An arginine in a loop near the end of the chain stands out in this largely acidic site. The target is an Activator of Hsp90 ATPase homologue 1/2-like C-terminal domain-containing protein from Bacillales, possibly just one domain of it. The binder is an antibody Fv, numbered sequentially along VH and VL. All structures and effects on binding here come from computation, not experiment.

Target: MNFDQRSVFIDADLDTVWKALTIDGSFSTWYAPGSEWTIPRLEAGEKAVFTLMPNEHNQLEEGEHVEMIFTIEEVIPNSRFSYSSDMDGLKFVFDLSPEEDGTRVHINMDGFELSLANLKAFAEGRELPNR

Starting design: VH: EVQLVQSGAEVKKPGASVKVSCKASGYTFTFFWMYWVRQAPGQGLEWIGEIDPEDGDTNFNEKFKSRATLTVDTSTSTAYLELSSLRSEDTAVYYCARGRRLAYWGQGTLVTVSS VL: DIQMTQSPSSLSASVGDRVTITCKASQNLIYGVAWFQQKPGKAPKGLIYSTDILESGVPSRFSGSGSGTDFTLTISSLQPEDFATYYCQQSGVLPRTFGQGTKVEIK

Here is the predicted structure of the unmutated complex.
């Protein structure tokens, strides 16, 4: 399956997909275009900040934003990137594995279908399907 | 083993259309975009367009966009290129190729356009 | 559109020679280039992707290098089966574009 609820096949090597997940300018581009993801240091125990800006999918007004603070849990190059919400402790786990001549990305929860489609397009060098 | 097997050579008159097939095997058909590239005699390679077998989404070289149609049949793992309003300069070998790396190519289909 | 310009357009070389083919892009290529080999009457064959990664089964005498706008394919010791036409290609942006080709002939 190219897609399922928690995973996507990407026609790109592990290193390309890893950079898409862990370089903050890259993550910001595909995850929620217009909103910024900041990772000052890519190391376990360090903080990452997601600044959600107004867009067509939320009720934020012009000039509003929401900062979400996360703690990086695991950084296993080309294999696993995980972090948890400082607010409620919810853990997000991205796992990478080789599949055919590309990479399978798996997230440990539902609700990322649109973001996974964007990740695929970004890593494959295509226009994002969900803006 | 990845294989792309194309339909046989075609001879067409100017103004006609041609439809070239590319049957894929040895991999998950929906995982990779299918690319179409042509090569006129003695010339280089020219990208025509590409199609995503997952949902039928396409991108085209602007040169061909008004005359080229790309389709897939996922039940037979087959991609199709149709080129209409043929001209003599459309005489070329037409190739399908799998994936953004273009690592696997079909054997090519010679389309000859002559009056 | 990103133009891909190869140099030289053709060259003559002997078995054992070191052969270098260059490819210049009209804009920076974040995703690098791919290199293809084509023999007369045959489909192109992938050699290198992402600038410097050899496709499976490609002999180690082939190598790629470069960044930004300047890329190079090198054959360290030319073999009889290497006489062919070589193309560079970028697929990072639309439209996908190829270099015009470099024909490597036997001297």
């Amino acid at each position: 399956m190219n897609f399922d609820q928690r995973s996507v096949f990407i026609d790109a090597d592990l290193d390309t997909v890893w950079k898409a997940l862990t370089i903050d300018g890259s993550f910001s581009t595909w995850y929620a275009p217009g909103s910024e993801w900041t990772i000052p240091r890519l190391e376990a125990g360090e903080k990452a900040v997601f600044t959600l800006m107004p867009n067509e999918h939320n009720q934020l007004e012009e000039g509003e934003h929401v900062e979400m603070i996360f703690t990086i849990e695991e950084v296993i190059p080309n294999s696993r990137f995980s972090y948890s919400s400082d607010m409620d402790g919810l853990k997000f786990v991205f796992d990478l594995s080789p599949e055919e001549d590309g990479t399978r990305v798996h997230i440990n929860m539902d609700g990322f279908e649109l973001s996974l489609a964007n990740l695929k397009a970004f890593a494959e060098g295509r226009e994002l399907p969900n803006r | 083993e990845v294989q792309l097997v194309q339909s046989g050579a075609e001879v067409k008159k100017p103004g006609a259309s041609v439809k070239v097939s590319c049957k894929a095997s040895g991999y998950t058909f929906t995982f990779f975009w299918m690319y179409w590239v042509r090569q006129a005699p003695g010339q280089g390679l020219e990208w025509i367009g590409e199609i995503d077998p997952e949902d039928g989404d396409t991108n085209f070289n602007e040169k061909f966009k008004s005359r080229a149609t790309l389709t897939v049949d996922t039940s037979t793992s087959t991609a199709y290129l149709e080129l209409s309003s043929l001209r003599s300069e459309d005489t070329a070998v037409y190739y399908c190729a799998r994936g953004r790396r273009l690592a696997y190519w079909g054997q090519g289909t010679l389309v000859t356009v002559s009056s | 559109d990103i133009q891909m310009t190869q140099s030289p357009s053709s060259l003559s070389a002997s078995v054992g020679d070191r052969v270098t083919i260059t490819c210049k892009a009209s804009q920076n290529l974040i995703y690098g280039v791919a290199w293809f080999q084509q023999k007369p009457g045959k489909a192109p064959k992938g050699l290198i992707y992402s600038t410097d990664i050899l496709e499976s089964g490609v002999p180690s005498r082939f190598s790629g290098s470069g960044s930004g706008t300047d890329f190079t394919l090198t054959i360290s010791s030319l073999q009889p089966e290497d006489f062919a036409t070589y193309y560079c290609q970028q697929s990072g942006v639309l439209p996908r574009t190829f270099g015009q080709g470099t024909k490597v002939e036997i001297k």

Binder residues carry a VH or VL label, and all others belong to the target. Each variant is made from, and compared with, the best design so far, called the working design.

Problem: What do VH F32H and VH Y35D do together in CDR-H1?

Solution: Computed binding falls steeply, and the pair is dropped. VH Phe32 originally rests against Phe9 and Asp11, while VH Tyr35 hydrogen-bonds to Arg126. The variant cannot be placed reliably, so its contacts are unknown. Losing a hydrophobic ring or adding an acid near an acidic surface could each be responsible.

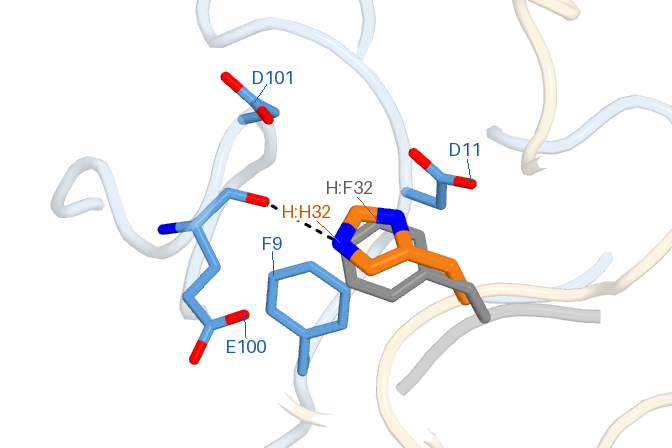
VH F32H is shown near Phe9, Asp11, Glu100 and Asp101, with the old side chain gray, the new one orange and target residues blue. Here and below, any dashes link polar atoms that lie close in one sampled model; some don't hold up in repeat predictions, and the text doesn't count them.

Problem: How does the framework mutation VL Y49L fare?

Solution: It ranks about the same and is not kept. The tyrosine only grazes Asp13, and leucine finds no lasting partner. VH Arg100 also stops leaning on Asp11, apparently at little cost.

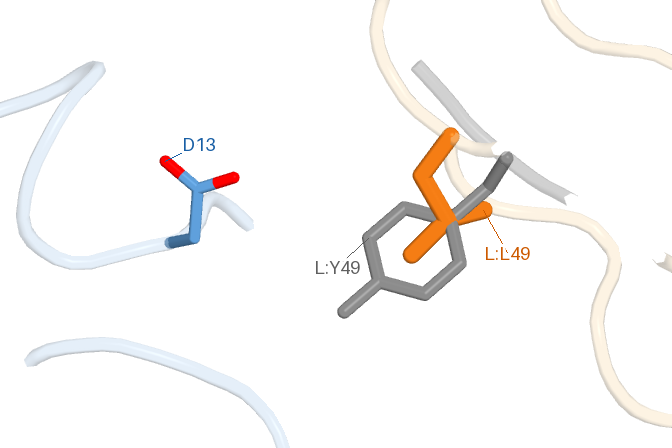
VL Y49L is shown beside Asp13.

Problem: What happens with VH Y104F in CDR-H3?

Solution: Predicted binding is essentially unchanged, so the working design stands. Either ring just brushes Asp101, which suggests that the hydroxyl contributes little.

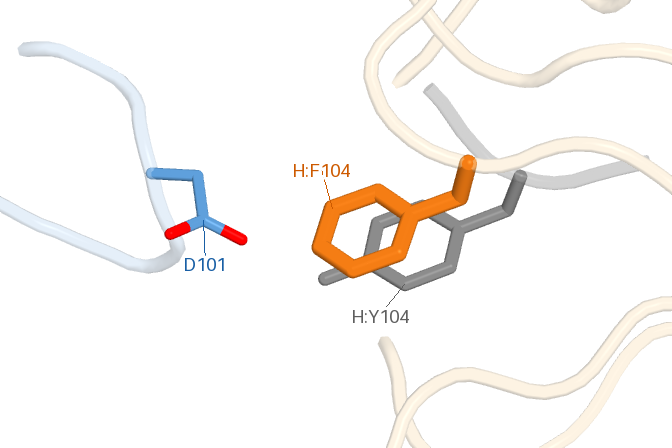
VH Y104F is shown beside Asp101.

Problem: What comes of combining VH F31D in CDR-H1 with VL T51F in CDR-L2?

Solution: This is a far poorer predicted binder, and it is discarded. VH Phe31 lies against Met1, Asn2, Phe9, Glu99 and Glu100, whereas VL Thr51 has no consistent contact. No dependable pose emerges. Aspartate could be repelled by the two glutamates, but this variant cannot separate that from the added bulk in VL.

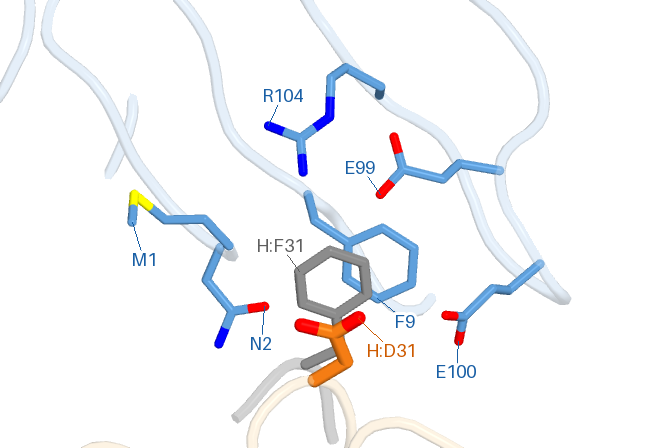
VH F31D is shown with Met1, Asn2, Phe9, Glu99, Glu100 and Arg104.

Problem: What is the effect of VH F31H?

Solution: It is predicted to improve binding and becomes the working design. Histidine gives up the contact with Met1, stays against Asn2, Phe9 and Glu99, and forms hydrogen bonds to Glu99 and Glu100. A flat ring that can also donate hydrogen bonds seems well suited to this mix of aromatic and acidic neighbours. Elsewhere, VH Arg100 no longer rests on Asp11.

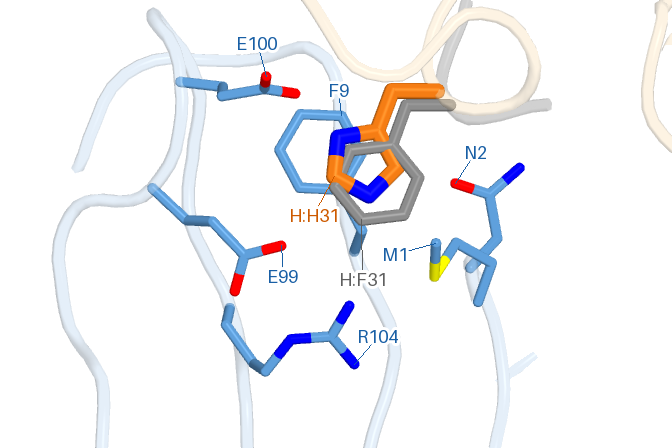
VH F31H is shown with Met1, Asn2, Phe9, Glu99, Glu100 and Arg104.

Problem: How does the neighbouring mutation VH T30V compare?

Solution: Computed binding holds level, and threonine stays. Both residues hydrogen-bond to Asn2 through their backbone, which probably explains why the hydroxyl is dispensable.

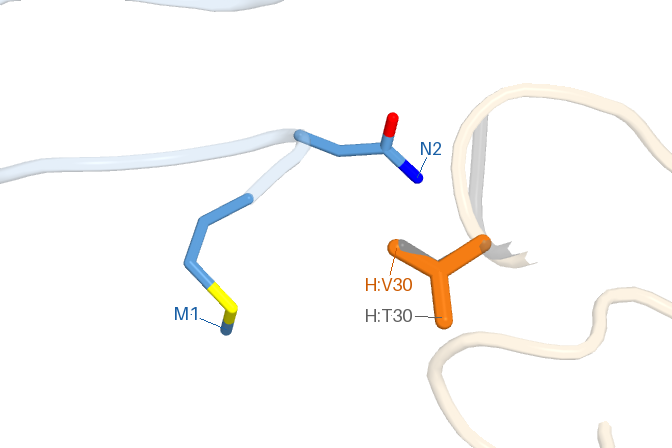
VH T30V is shown near Met1 and Asn2.

Problem: What follows from VH Y27N, VH Y35R, VH R100K and VL Y49W together?

Solution: The variant ranks worse and is set aside. VH Asn27, like the tyrosine, hardly reaches Glu100. VH Arg35 trades a hydrogen bond to Arg126 for a salt bridge with Asp11. VH Lys100 keeps its backbone bond to Asp11 and lies against Asp11, Ala12 and Glu124, but lacks arginine's bond to the Asp11 backbone. VL Trp49 touches Asp13, where tyrosine hydrogen-bonds in the working design.

Elsewhere, VH Trp33 gains bonds to Asp11 and Glu124, VH Arg101 replaces VH Arg98 as the partner of Asp101, and VH His31 loses Glu99. With so much rearranged, no single mutation can be blamed.

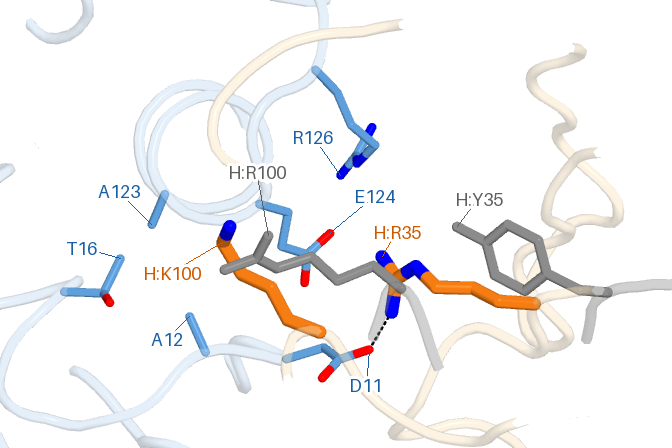
VH R100K and VH Y35R are shown with Asp11, Ala12, Thr16, Ala123, Glu124 and Arg126.

Problem: How do VH Y27R and VH T28S affect CDR-H1?

Solution: By the model, the variant is much less likely to bind, and neither mutation is kept. VH Arg27 only skims Glu100, as tyrosine does, and forms no salt bridge. VH Thr28 holds Glu100 through both backbone and side chain, while serine keeps only the side-chain bond. The loop may be seated less well, and new contacts from VH Arg100 to Asp11 and VH Tyr104 to Asp101 evidently do not compensate.

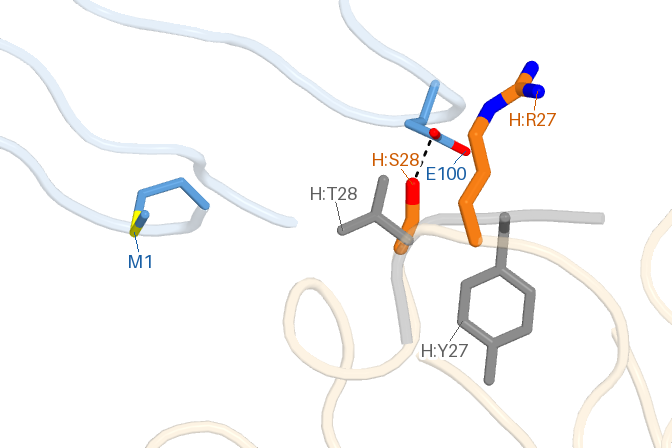
VH T28S and VH Y27R are shown near Met1 and Glu100.

Problem: What does VH H31D do on its own?

Solution: It is predicted to impair binding severely, so histidine remains. No trustworthy pose is found. Aspartate has no ring to lay against Phe9 and would bring negative charge to Glu99 and Glu100, where histidine donates hydrogen bonds. It may therefore be enough to explain the earlier result with VH F31D and VL T51F.

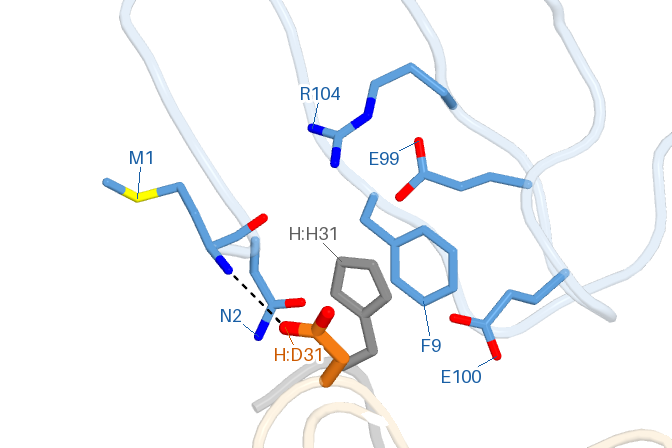
VH H31D is shown with Met1, Asn2, Phe9, Glu99, Glu100 and Arg104.

Problem: What is the result of VH T30L with VH R98N in CDR-H3?

Solution: Computed binding goes down, and the working design is unchanged. VH Leu30 preserves the backbone bond to Asn2, and VH Arg100 regains contact with Asp11. However, the short, neutral VH Asn98 loses arginine's salt bridge with Asp101. That is the likelier cause, although neither mutation is tested alone.

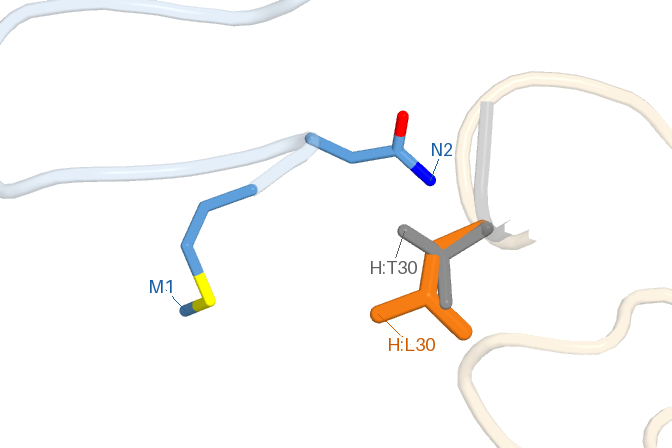
VH T30L is shown near Met1 and Asn2.

Problem: What happens when VH T28Y and VH G99Y add rings to CDR-H1 and CDR-H3?

Solution: The variant ranks far worse and is abandoned. VH Tyr28 keeps the backbone bond to Glu100 but replaces the side-chain bond with simple contact. VH Gly99 sits at the edge of Asp11, while tyrosine there finds no regular partner. VH Arg100 loses its hydrogen bonds to Asp11 and bonds to the Glu124 backbone instead, and VH Glu54 loses its bond to Asn2. The extra bulk may displace the loops.

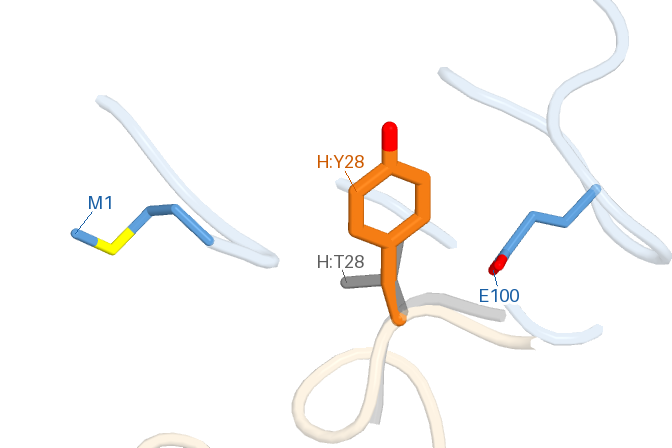
VH T28Y is shown near Met1 and Glu100.

Problem: How does VL Y31F in CDR-L1 fare alongside VL Y49D?

Solution: This is a better predicted binder, and both mutations enter the working design. VL Tyr31 has no persistent contact at this stage, whereas phenylalanine settles against Thr16, Lys19, Ala20, Phe122 and Ala123. These helical residues offer nonpolar surface, including the stem of the lysine.

VL Asp49 replaces a hydrogen bond to Asp13 with a close approach of like charges. Meanwhile, VL Ser50 gains bonds to Asp13 and Thr16, VH Arg101 bonds to the Asp101 backbone, and VH His31 loses its bond to Glu99. The phenylalanine plausibly drives the gain, but this pair cannot establish that.

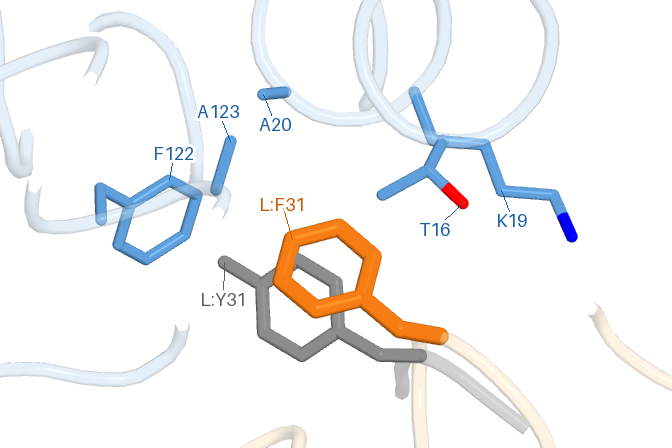
VL Y31F is shown with Thr16, Lys19, Ala20, Phe122 and Ala123, with the old binder laid onto the new pose.

Problem: What do VH D57E, VH L102M, VH Y104F and VL D49Y do in combination?

Solution: Computed binding goes up, and all four are carried forward. In CDR-H2, VH Glu57 forms a salt bridge with Arg126 that the shorter aspartate does not make. VL Tyr49 rests against Asp13, removing the pairing of like charges. VH Met102, like leucine, has no stable contact, and VH Phe104 still only brushes Asp101.

VH Trp33 gains bonds to Asp11 and Glu124, and VH Arg100 reaches Ala12. VL Ser50 loses its bonds to Asp13 and Thr16, and VL Phe31 leaves Ala123. The two changes in charge pairing are plausible contributors, though neither is isolated.

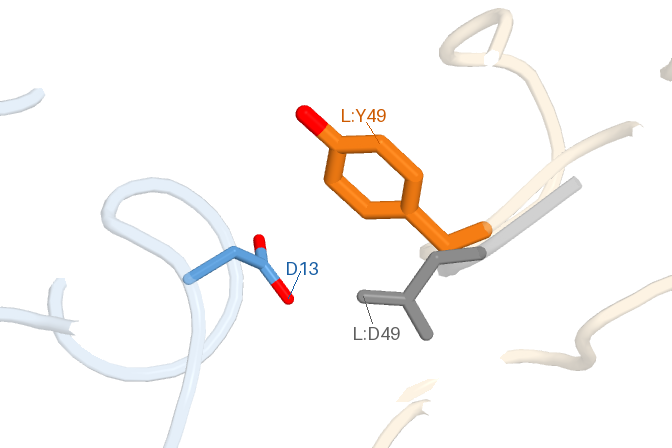
VL D49Y is shown beside Asp13.

Problem: What does VL F31Y do in this setting?

Solution: It is a much poorer predicted binder, so phenylalanine is retained. Tyrosine gives up the nonpolar contacts with Thr16, Lys19, Ala20 and Phe122, instead bonding to the Phe122 backbone and touching Gly125. VH Trp33 also loses its bonds to Asp11 and Glu124. The hydroxyl's need for a polar partner probably draws the ring away from the helical patch. This single mutation supports a real role for phenylalanine in the earlier gain.

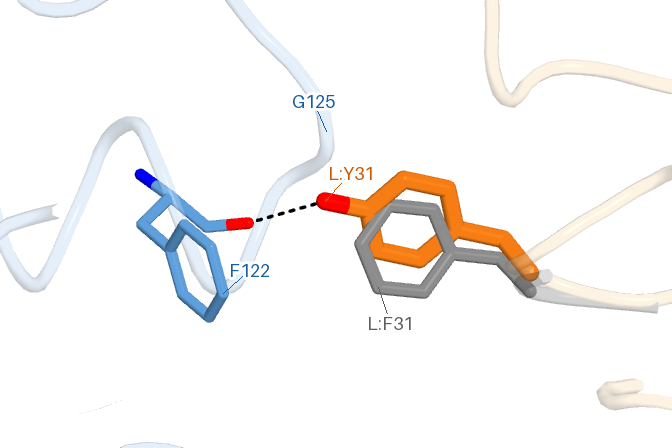
VL F31Y is shown with Phe122 and Gly125, with the old binder laid onto the new pose.

The best design overall carries VH F31H, D57E, L102M and Y104F, plus VL Y31F. It ranks far better than the start, and its modelled interface is confident.

Final design: VH: EVQLVQSGAEVKKPGASVKVSCKASGYTFTHFWMYWVRQAPGQGLEWIGEIDPEDGETNFNEKFKSRATLTVDTSTSTAYLELSSLRSEDTAVYYCARGRRMAFWGQGTLVTVSS VL: DIQMTQSPSSLSASVGDRVTITCKASQNLIFGVAWFQQKPGKAPKGLIYSTDILESGVPSRFSGSGSGTDFTLTISSLQPEDFATYYCQQSGVLPRTFGQGTKVEIK

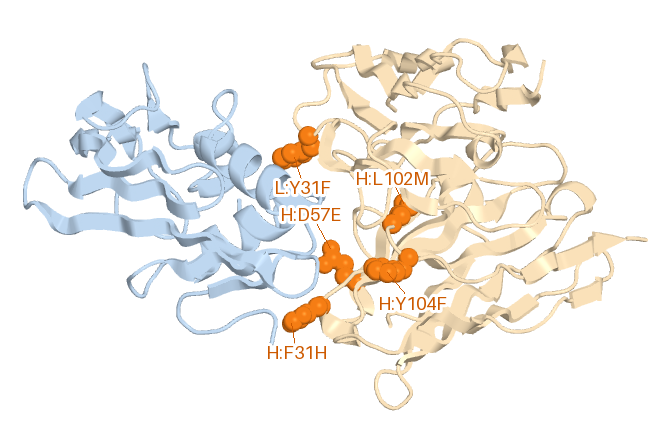
The final complex is shown with the target pale blue, the binder pale orange and side chains that differ from the start as orange spheres.

The predictions most clearly favor two rings of different character: a polar histidine at VH 31, touching Phe9 and bonding to Glu100, and a nonpolar phenylalanine at VL 31, against Thr16, Lys19, Ala20 and Phe122. Less directly, they favor keeping VH Thr28 for Glu100, VH Phe32 for Phe9, and arginines at VH 98, 100 and 101 for Asp101, Asp11 and Glu124. Arg126 is met by VH Trp33 and the long acidic side chain of VH Glu57. Modest changes at VH 30, VH 104 and VL 49 appear tolerated.

The clearest things to avoid are aspartate at VH 31 and tyrosine at VL 31. Combined mutations also caution against adding bulk at VH 28 and 99, shortening VH Arg98, or adding positive charge where it finds no partner.